# Mutating a nanobody against a bacterial coiled coil domain-containing protein

The target was a bacterial coiled coil domain-containing protein.

Target sequence: MSERELYEKKLKAKIDEWKAEAAKMRAKADGASADAQLEWKREVDEIEGEIERAEDRLSELRDASGDAWTSVKEGAEDAWASISKGFEKAAERFRD

Starting nanobody, numbered sequentially rather than by an antibody scheme: EVQLVESGGGLVQPGGSLRLSCAASGFTVSFYAMGWFRQAPGQEREFVAWIDMITDDAYYSDSAKGRFTISRDNAKNTVYLQMNSLKPEDTGVYFCAKLEIGSGGRRVPSSWGQGTQVTVSS

Computed backbone of the complex, before any changes:
Amino acid sequence: MSERELYEKKLKAKIDEWKAEAAKMRAKADGASADAQLEWKREVDEIEGEIERAEDRLSELRDASGDAWTSVKEGAEDAWASISKGFEKAAERFRD
Amino acid sequence: EVQLVESGGGLVQPGGSLRLSCAASGFTVSFYAMGWFRQAPGQEREFVAWIDMITDDAYYSDSAKGRFTISRDNAKNTVYLQMNSLKPEDTGVYFCAKLEIGSGGRRVPSSWGQGTQVTVSS
């Protein structure tokens, strides 16, 4: 398995972990107050959108030439940073 | 709020072993690169080991390579540093750090724990 193929496999597994975490957050949002539900649903929607864009980007860049491989890694790490911050912000909101 | 709490330090004889733990709250450790750093009195904080958030590949300083192992337990939201064959040079305060991606893809510490003392002395 090439370095690229191994990296893609690991990233796919992490994306699945993000999806599971987002699903937990959506379930918690159902139990929130009406005002909090709107804000939490907006944040979860944004996180889920970021995950979908990361999947689409990975798919688009899979066929990229070797010259573009550094760009693929940078894009994946940028998406990762954005998604991780989204989860961190949501975790703060679930604490009083 | 992000919190990192190190534990497992202590006094140990040369050649001994210690396992450090870093319990995290306020974020999910598997979503970030995580690192261990150490600081001897009067010295700058130095890199020991880090583990990547995507690949889970581990990286070590020259002094740690072959003796130390970084790992994480995602169910416990905890990062470990197994230290074997300890030497007096390993004495210092060990800090766990949450690493974020900075400009150019560098891993940059964004949060630190309070540290745990490791003393290697006969």

All structures and binding effects here were predicted by computer rather than measured.

## Step 1: G104R + R106P

Following G104R + R106P, the binder was predicted to bind the target less tightly. Neither CDR3 position had made a lasting contact before. The new R104 formed a salt bridge with target E77, P106 stayed out of contact, and binder I101 stopped resting against E77.

Binder R107 already paired with that glutamate, so another arginine may have added little. Replacing a flexible glycine and introducing a proline could also have reshaped the loop, but the two effects could not be separated. The starting design remained the running best.

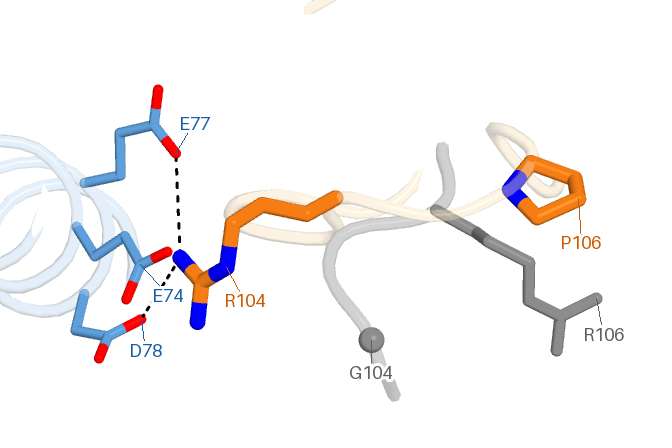
G104R + R106P near target E74, E77 and D78, with the old binder laid onto the new pose and with old side chains in gray, new ones in orange and target residues in blue. Each close-up shows one of several predicted models, with close polar atoms joined by dashes; only those that persist from model to model count as bonds in the text.

## Step 2: T55A

Bearing T55A, the binder was predicted to bind much less strongly. In CDR2, T55 had lain against target Y7 and K10 and made a backbone hydrogen bond to K10. The alanine variant could not be placed reliably on the target.

Alanine keeps the backbone but lacks threonine's hydroxyl and branching, so the loop may have needed those for packing or shape in this sequence. The mutation was not kept.

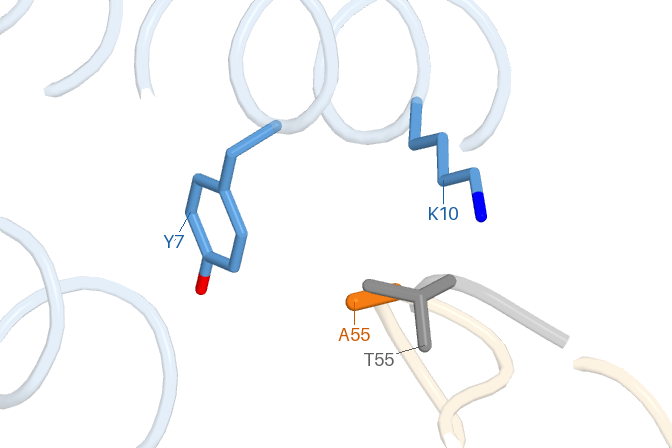
T55A beside target Y7 and K10.

## Step 3: Y32L

Y32L reduced predicted affinity for the target. The CDR1 tyrosine had leaned on target S84 and hydrogen bonded to the S84 backbone and to E88. Leucine touched target W80 and S84, but had no hydroxyl to make those bonds.

The effects spread further. Binder F31 lost its backbone hydrogen bond to target S84 and its contact with F87, and binder D57 lost its salt bridge with target K10. In this background, leucine seemed to shift how the loops sat on the target, and the starting design stayed in place.

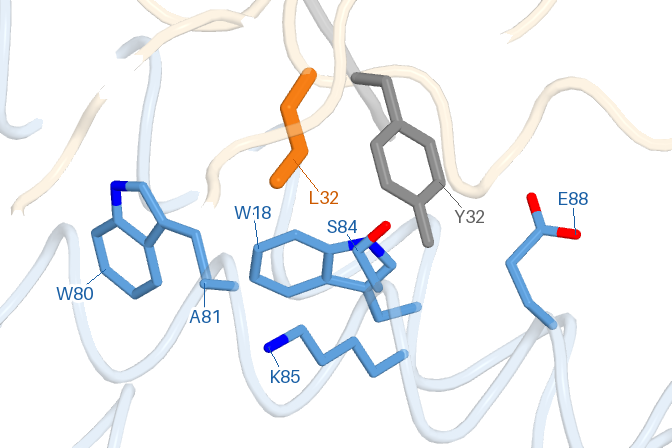
Y32L among target W18, W80, A81, S84, K85 and E88.

## Step 4: R107S

The modelled grip of the R107S variant loosened sharply. R107 in CDR3 had formed a salt bridge with target E77, and with serine there was no dependable binding pose.

Serine is uncharged and far shorter than arginine, so it probably left that acidic part of the target without a partner. The binder kept R107.

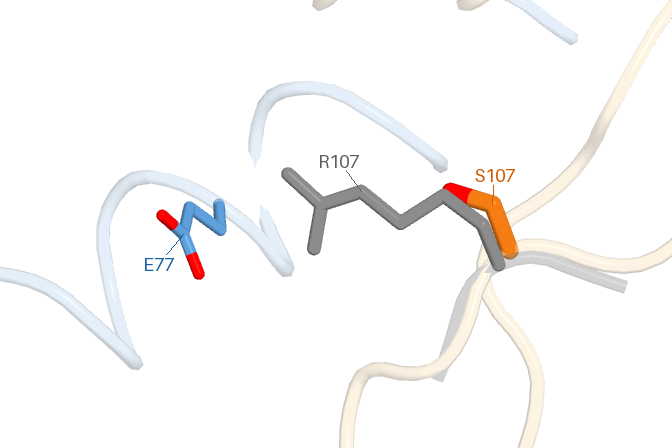
R107S with target E77.

## Step 5: E100A

E100A was a predicted loss for binding. This CDR3 glutamate had sat in mixed surroundings, forming a salt bridge with target K85 while lying close to the negative charge of target E88.

Alanine removed the attraction and the repulsion together. The result suggested that the attraction mattered more, although the variant's placement was too uncertain to confirm this. The starting design was still the running best.

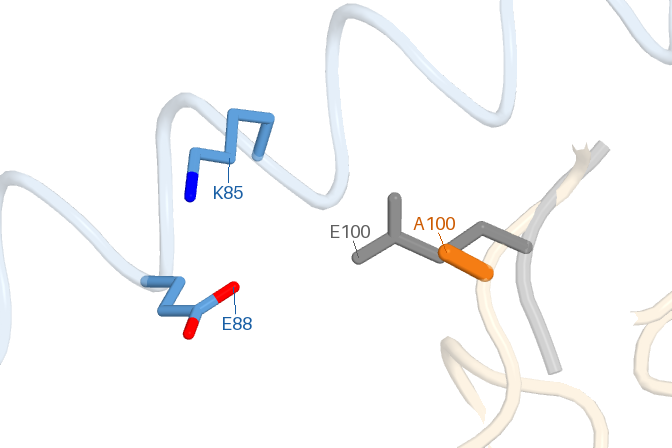
E100A near target K85 and E88.

## Step 6: A33D + T55A

With A33D + T55A, the running best was predicted to be outperformed as a binder. Position 33 in CDR1 made no lasting target contact as either alanine or aspartate. A55 preserved threonine's contacts with target Y7 and K10, including the backbone hydrogen bond, and neighbouring I54 gained a contact with target W18. Meanwhile, binder F31 lost its backbone hydrogen bond to target W80, and binder D56 and D57 lost their salt bridges with target K14 and K10, respectively.

Since T55A alone had fared badly, D33 evidently made the difference when alanine occupied position 55. It may have acted indirectly, settling the loops so that closer hydrophobic packing outweighed the lost polar contacts. Both mutations were carried forward as the new running best.

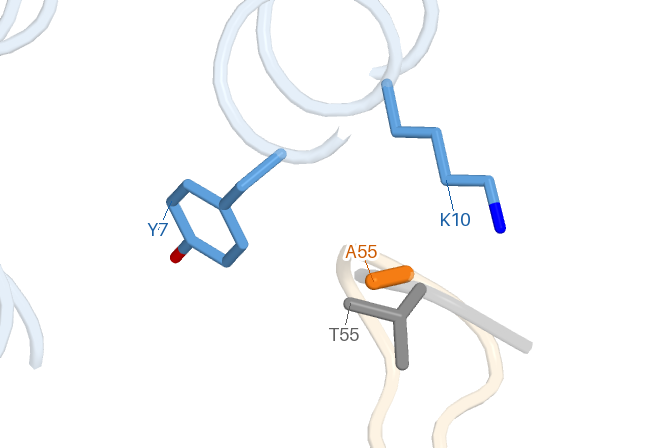
The T55A mutation of this pair, beside target Y7 and K10.

## Step 7: F31Y + A55V

After F31Y + A55V, the binder was expected to hold the target far less tightly. F31 in CDR1 had nestled among target E17, W18, E21 and F87, with a backbone hydrogen bond to S84, while binder A55 lay against target Y7 and K10. No trustworthy complex emerged for the variant.

Both mutations added bulk at occupied sites, a polar hydroxyl on the ring at 31 and a branched side chain at 55. Either could have crowded the interface, and neither was tested alone. Both were dropped.

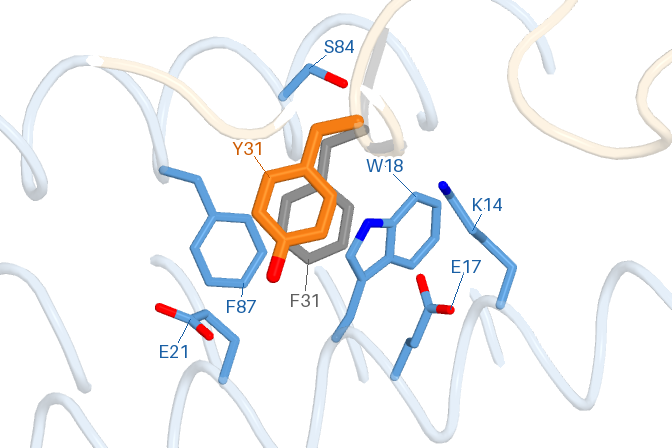
F31Y surrounded by target K14, E17, W18, E21, S84 and F87.

## Step 8: S30A + I101A

Carrying S30A + I101A, the binder was computed to bind much more weakly. S30 in CDR1 had made a backbone hydrogen bond to target K14, and I101 in CDR3 had rested against target E77. The variant's position on the target was left unresolved.

Alanine can still make a backbone hydrogen bond, which made the loss of isoleucine's packing surface a tempting explanation. However, serine's hydroxyl might also have mattered, so the blame could not be assigned. The running best did not change.

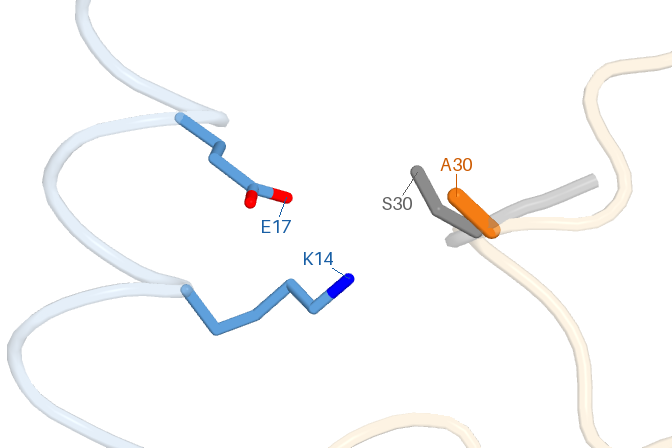
S30A next to target K14 and E17.

## Step 9: Y32F

Y32F enhanced predicted affinity for the target. Removing the hydroxyl from this CDR1 ring ended its hydrogen bonds to target E88 and the S84 backbone. The phenylalanine stayed against S84 and now also lay against E88.

Those hydrogen bonds were apparently dispensable here. A hydroxyl must give up water to enter an interface, and its new bonds do not always repay that cost. F32 joined D33 and A55 in the running best.

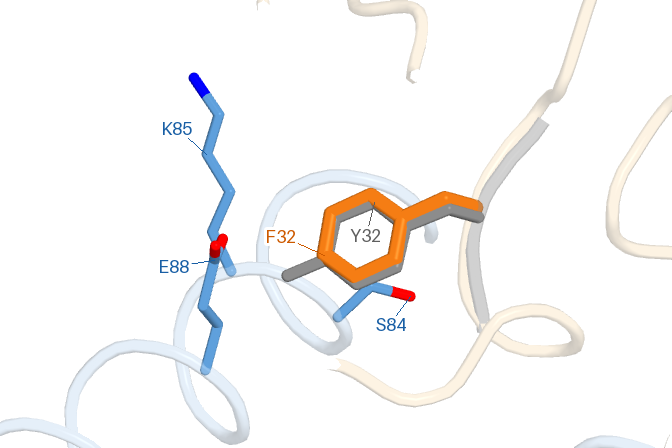
Y32F alongside target S84, K85 and E88.

## Step 10: F32L

The predicted grip of the F32L variant tightened. Leucine only grazed target S84 and E88, where the ring had made fuller contact. Elsewhere, binder F27 in CDR1 gained contacts with target F87 and E88, and the binder's framework residue E1 gained a backbone hydrogen bond to target E92.

The smaller side chain may have let this edge of the nanobody settle closer to the helix. Leucine at the same position had hurt in step 3, before A33D + T55A was present, so its value appeared to depend on the surrounding loops. The running best now carried L32, D33 and A55.

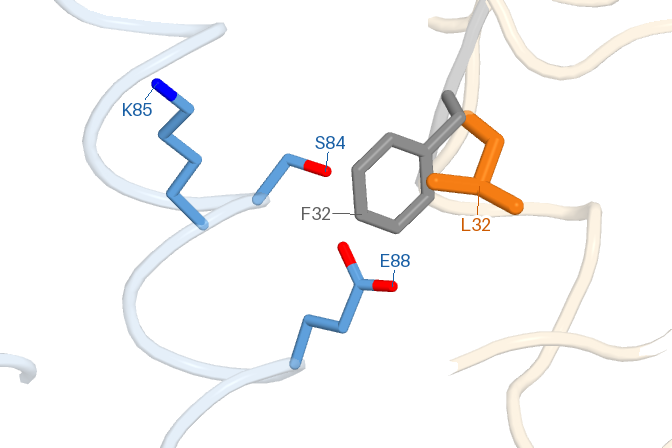
F32L alongside target S84, K85 and E88.

## Step 11: A55T

A55T was a large predicted loss for binding. The restored CDR2 threonine touched target Y7 and K10 and made the backbone hydrogen bond to K10, just as alanine had. Binder D57 regained its salt bridge with target K10, and binder V2 picked up a contact with target E88. However, binder F27 came away from target F87, E88 and A91.

The local contacts did not explain the drop. A plausible reading was that the larger residue tilted the binder and lifted F27 off its patch. Threonine had been preferred in the starting sequence, but alanine was preferred alongside L32 and D33, and it stayed.

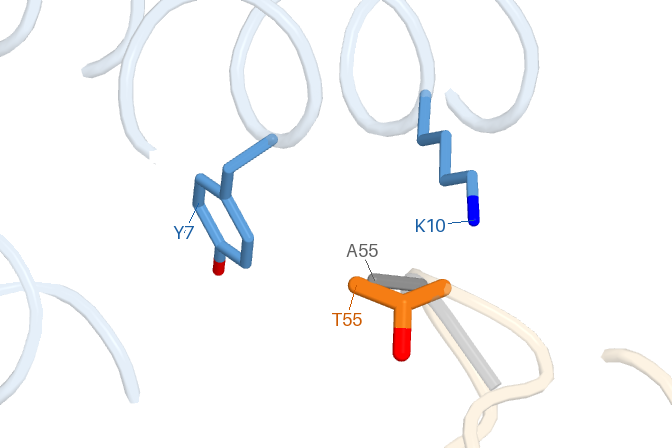
A55T beside target Y7 and K10.

## Step 12: R107G

Against the R107G variant, the running best was predicted to be by far the better binder. Glycine removed the side chain that had paired with target E77, and no convincing bound arrangement was found.

Extra flexibility in CDR3 could have contributed, but the similar result with serine pointed to the missing salt bridge as the shared cause. The mutation was discarded.

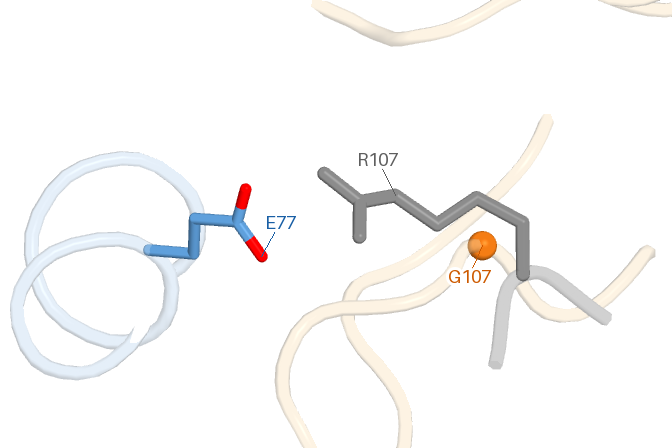
R107G near target E77, with the variant laid onto the earlier design's pose.

## Step 13: R107T

Following R107T, the binder was predicted to bind far less tightly. Where arginine had linked CDR3 to target E77, the threonine variant gave no reliable pose from which to read contacts.

Threonine can donate a hydrogen bond, but it is short and neutral. It probably could neither reach the carboxylate nor offset its charge, and the running best kept its arginine.

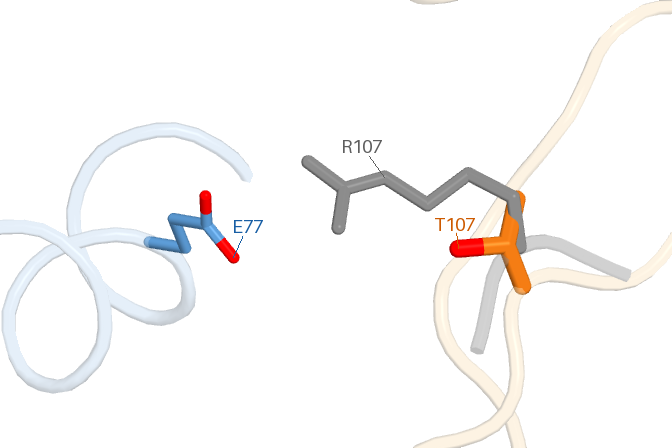
R107T near target E77, with the variant superimposed on the earlier design's pose.

## Step 14: A55E + E100W

Bearing A55E + E100W, the binder was expected to bind much less strongly. Binder A55 had fitted against target Y7 and K10, whereas E100 in CDR3 by now only brushed target K85. How the variant would sit on the target remained unclear.

Glutamate brought length and charge to a closely packed CDR2 site, and tryptophan put a bulky ring near a charged part of the target. Either might have disturbed the fit, and this step alone could not distinguish them. Neither was carried forward.

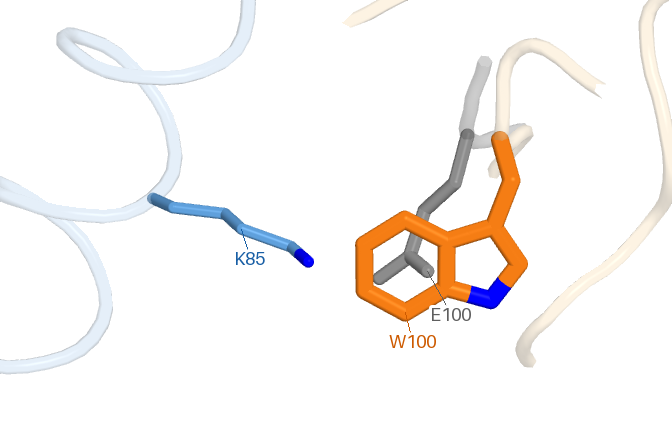
E100W near target K85, with the variant laid onto the earlier design's pose.

## Step 15: R107H

R107H greatly reduced computed affinity for the target. The salt bridge from CDR3 to target E77 disappeared, and histidine found no lasting contact in its place. Binder E1 also lost its backbone hydrogen bond to target E92, and binder F27 lost its contacts with target F87 and E88.

Histidine is shorter than arginine and mostly uncharged near neutral pH. The losses outside CDR3 suggested that the E77 salt bridge helped orient the whole nanobody. The running best was unchanged.

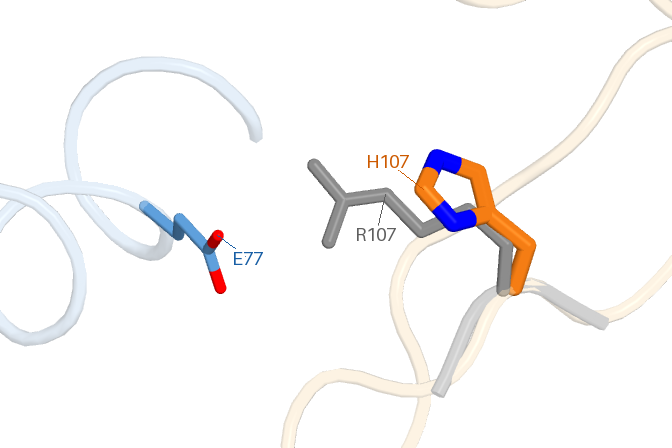
R107H with target E77.

## Step 16: M53W

The modelled grip of the M53W variant loosened greatly. M53 in CDR2 had made a backbone hydrogen bond to target K14 and pressed against target S84. With tryptophan there, the complex could not be modelled with confidence.

Methionine is slender and can bend to fit a narrow space. A broad, rigid indole probably could not fit without displacing the loop, so M53 was retained.

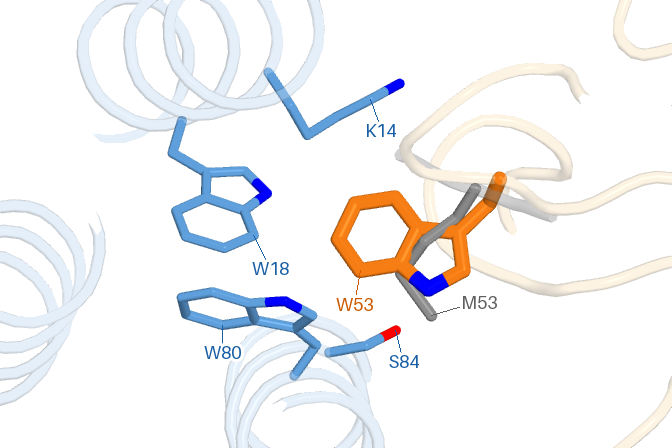
M53W among target K14, W18, W80 and S84.

## Step 17: F27H + I54E

F27H + I54E was a heavy loss for predicted binding. F27 in CDR1 had covered target F87, E88 and A91, and I54 in CDR2 had sat in a hydrophobic cluster of target Y7, L11, W18 and W80. The variant had no well-defined placement.

Burying a carboxylate among aromatic and aliphatic side chains is usually costly, and histidine is a more polar partner than phenylalanine for target F87. Both mutations could therefore have hurt, in unknown proportions. Neither was kept.

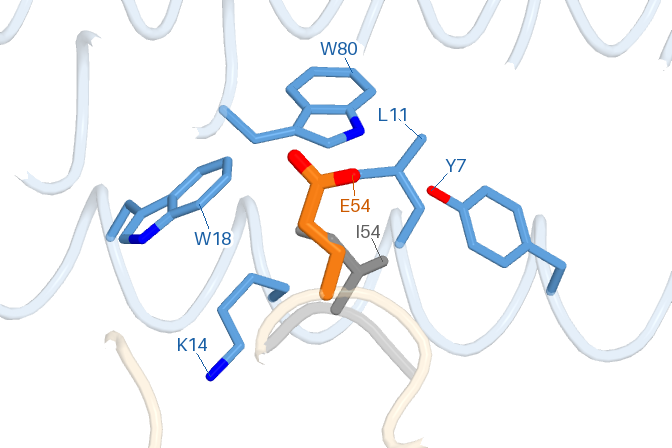
I54E among target Y7, L11, K14, W18 and W80, with the variant laid onto the earlier design's pose.

## Step 18: R107N

Compared with the R107N variant, the running best was expected to remain much the stronger binder. Asparagine could not reproduce the CDR3 salt bridge with target E77, and no credible pose was obtained.

Its amide offers hydrogen bonds, but neither arginine's reach nor its charge. As with serine and threonine, polarity alone seemed insufficient, and R107 stayed.

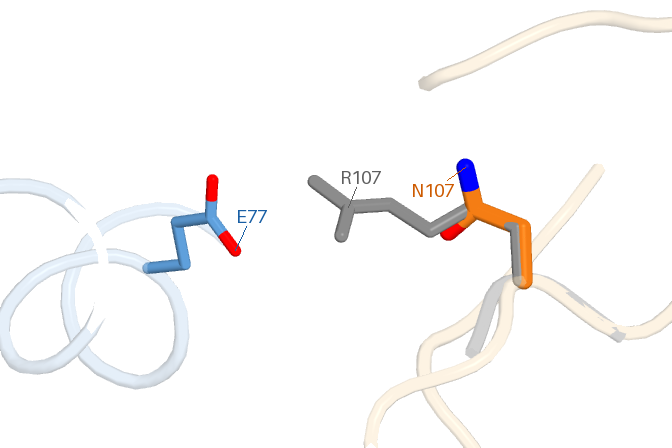
R107N near target E77, with the variant overlaid on the earlier design's pose.

## Step 19: A55E

After A55E, the binder was predicted to bind the target much less tightly. The CDR2 glutamate kept alanine's contacts with target Y7 and K10 and the backbone hydrogen bond, but formed no salt bridge with that lysine. Binder F27 lost its contacts with target F87 and E88, and binder E1 lost its bond to target E92.

This resembled step 11, where a larger residue at 55 preserved the local contacts while F27 lost its hold. Size therefore seemed a likelier common cause than charge in this background. A55E alone could also have accounted for the loss in step 14, leaving the effect of E100W unknown. The mutation was rejected.

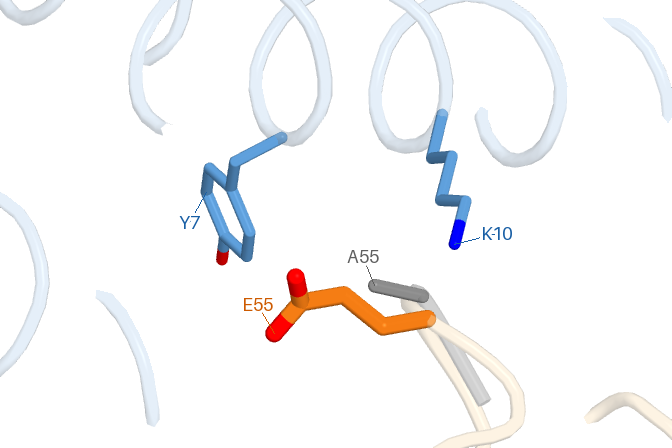
A55E beside target Y7 and K10.

## The best design and what the target wants

The overall best was the design from step 10, which differed from the start by Y32L + A33D + T55A. It was predicted to bind far better than the starting nanobody, and its interface was modelled with confidence.

Final sequence: EVQLVESGGGLVQPGGSLRLSCAASGFTVSFLDMGWFRQAPGQEREFVAWIDMIADDAYYSDSAKGRFTISRDNAKNTVYLQMNSLKPEDTGVYFCAKLEIGSGGRRVPSSWGQGTQVTVSS

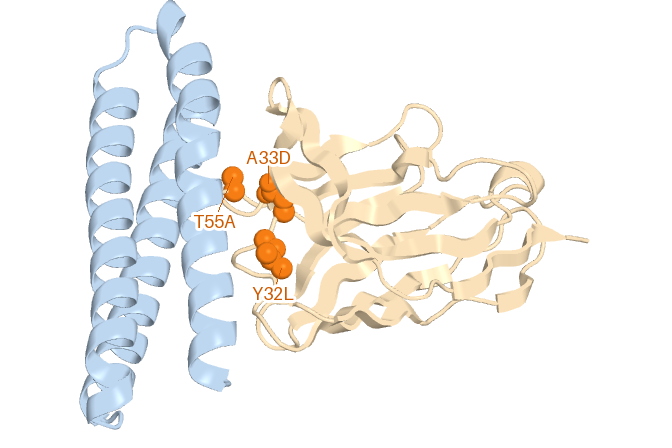
The whole final complex, with the target in pale blue, the binder in pale orange and the side chains changed by Y32L + A33D + T55A as orange spheres.

The predictions favored hydrophobic side chains over the aromatic patches of the target's helices. Binder I54 met target Y7, L11, W18 and W80, binder F31 lay against target W18 and F87 as well as K14, E17 and E21, and binder F27 covered target F87, E88 and A91. More polar replacements at these positions fared badly, although each was tried only alongside another mutation. Backbone hydrogen bonds supported this core, from binder S30 and M53 to target K14, binder F31 to target S84, binder A55 to target K10 and binder E1 to target E92.

Among the charged contacts, the clearest preference was for a long, positive side chain at binder position 107, facing target E77. Serine, glycine, threonine, histidine and asparagine all fell far short of arginine. Binder I101 added packing against target E77 and A81, and binder K98 paired with target E88, though K98 was never varied.

The predictions also favored modest side chains beside the main contacts: leucine at binder position 32 and alanine at 55, in the company of D33, and flexible methionine at 53. That combination was best kept together, because Y32L and T55A had each lowered predicted binding on their own. Once it was in place, the changes to avoid were a larger residue at 55, a bulky ring at 53, and the loss of arginine at 107.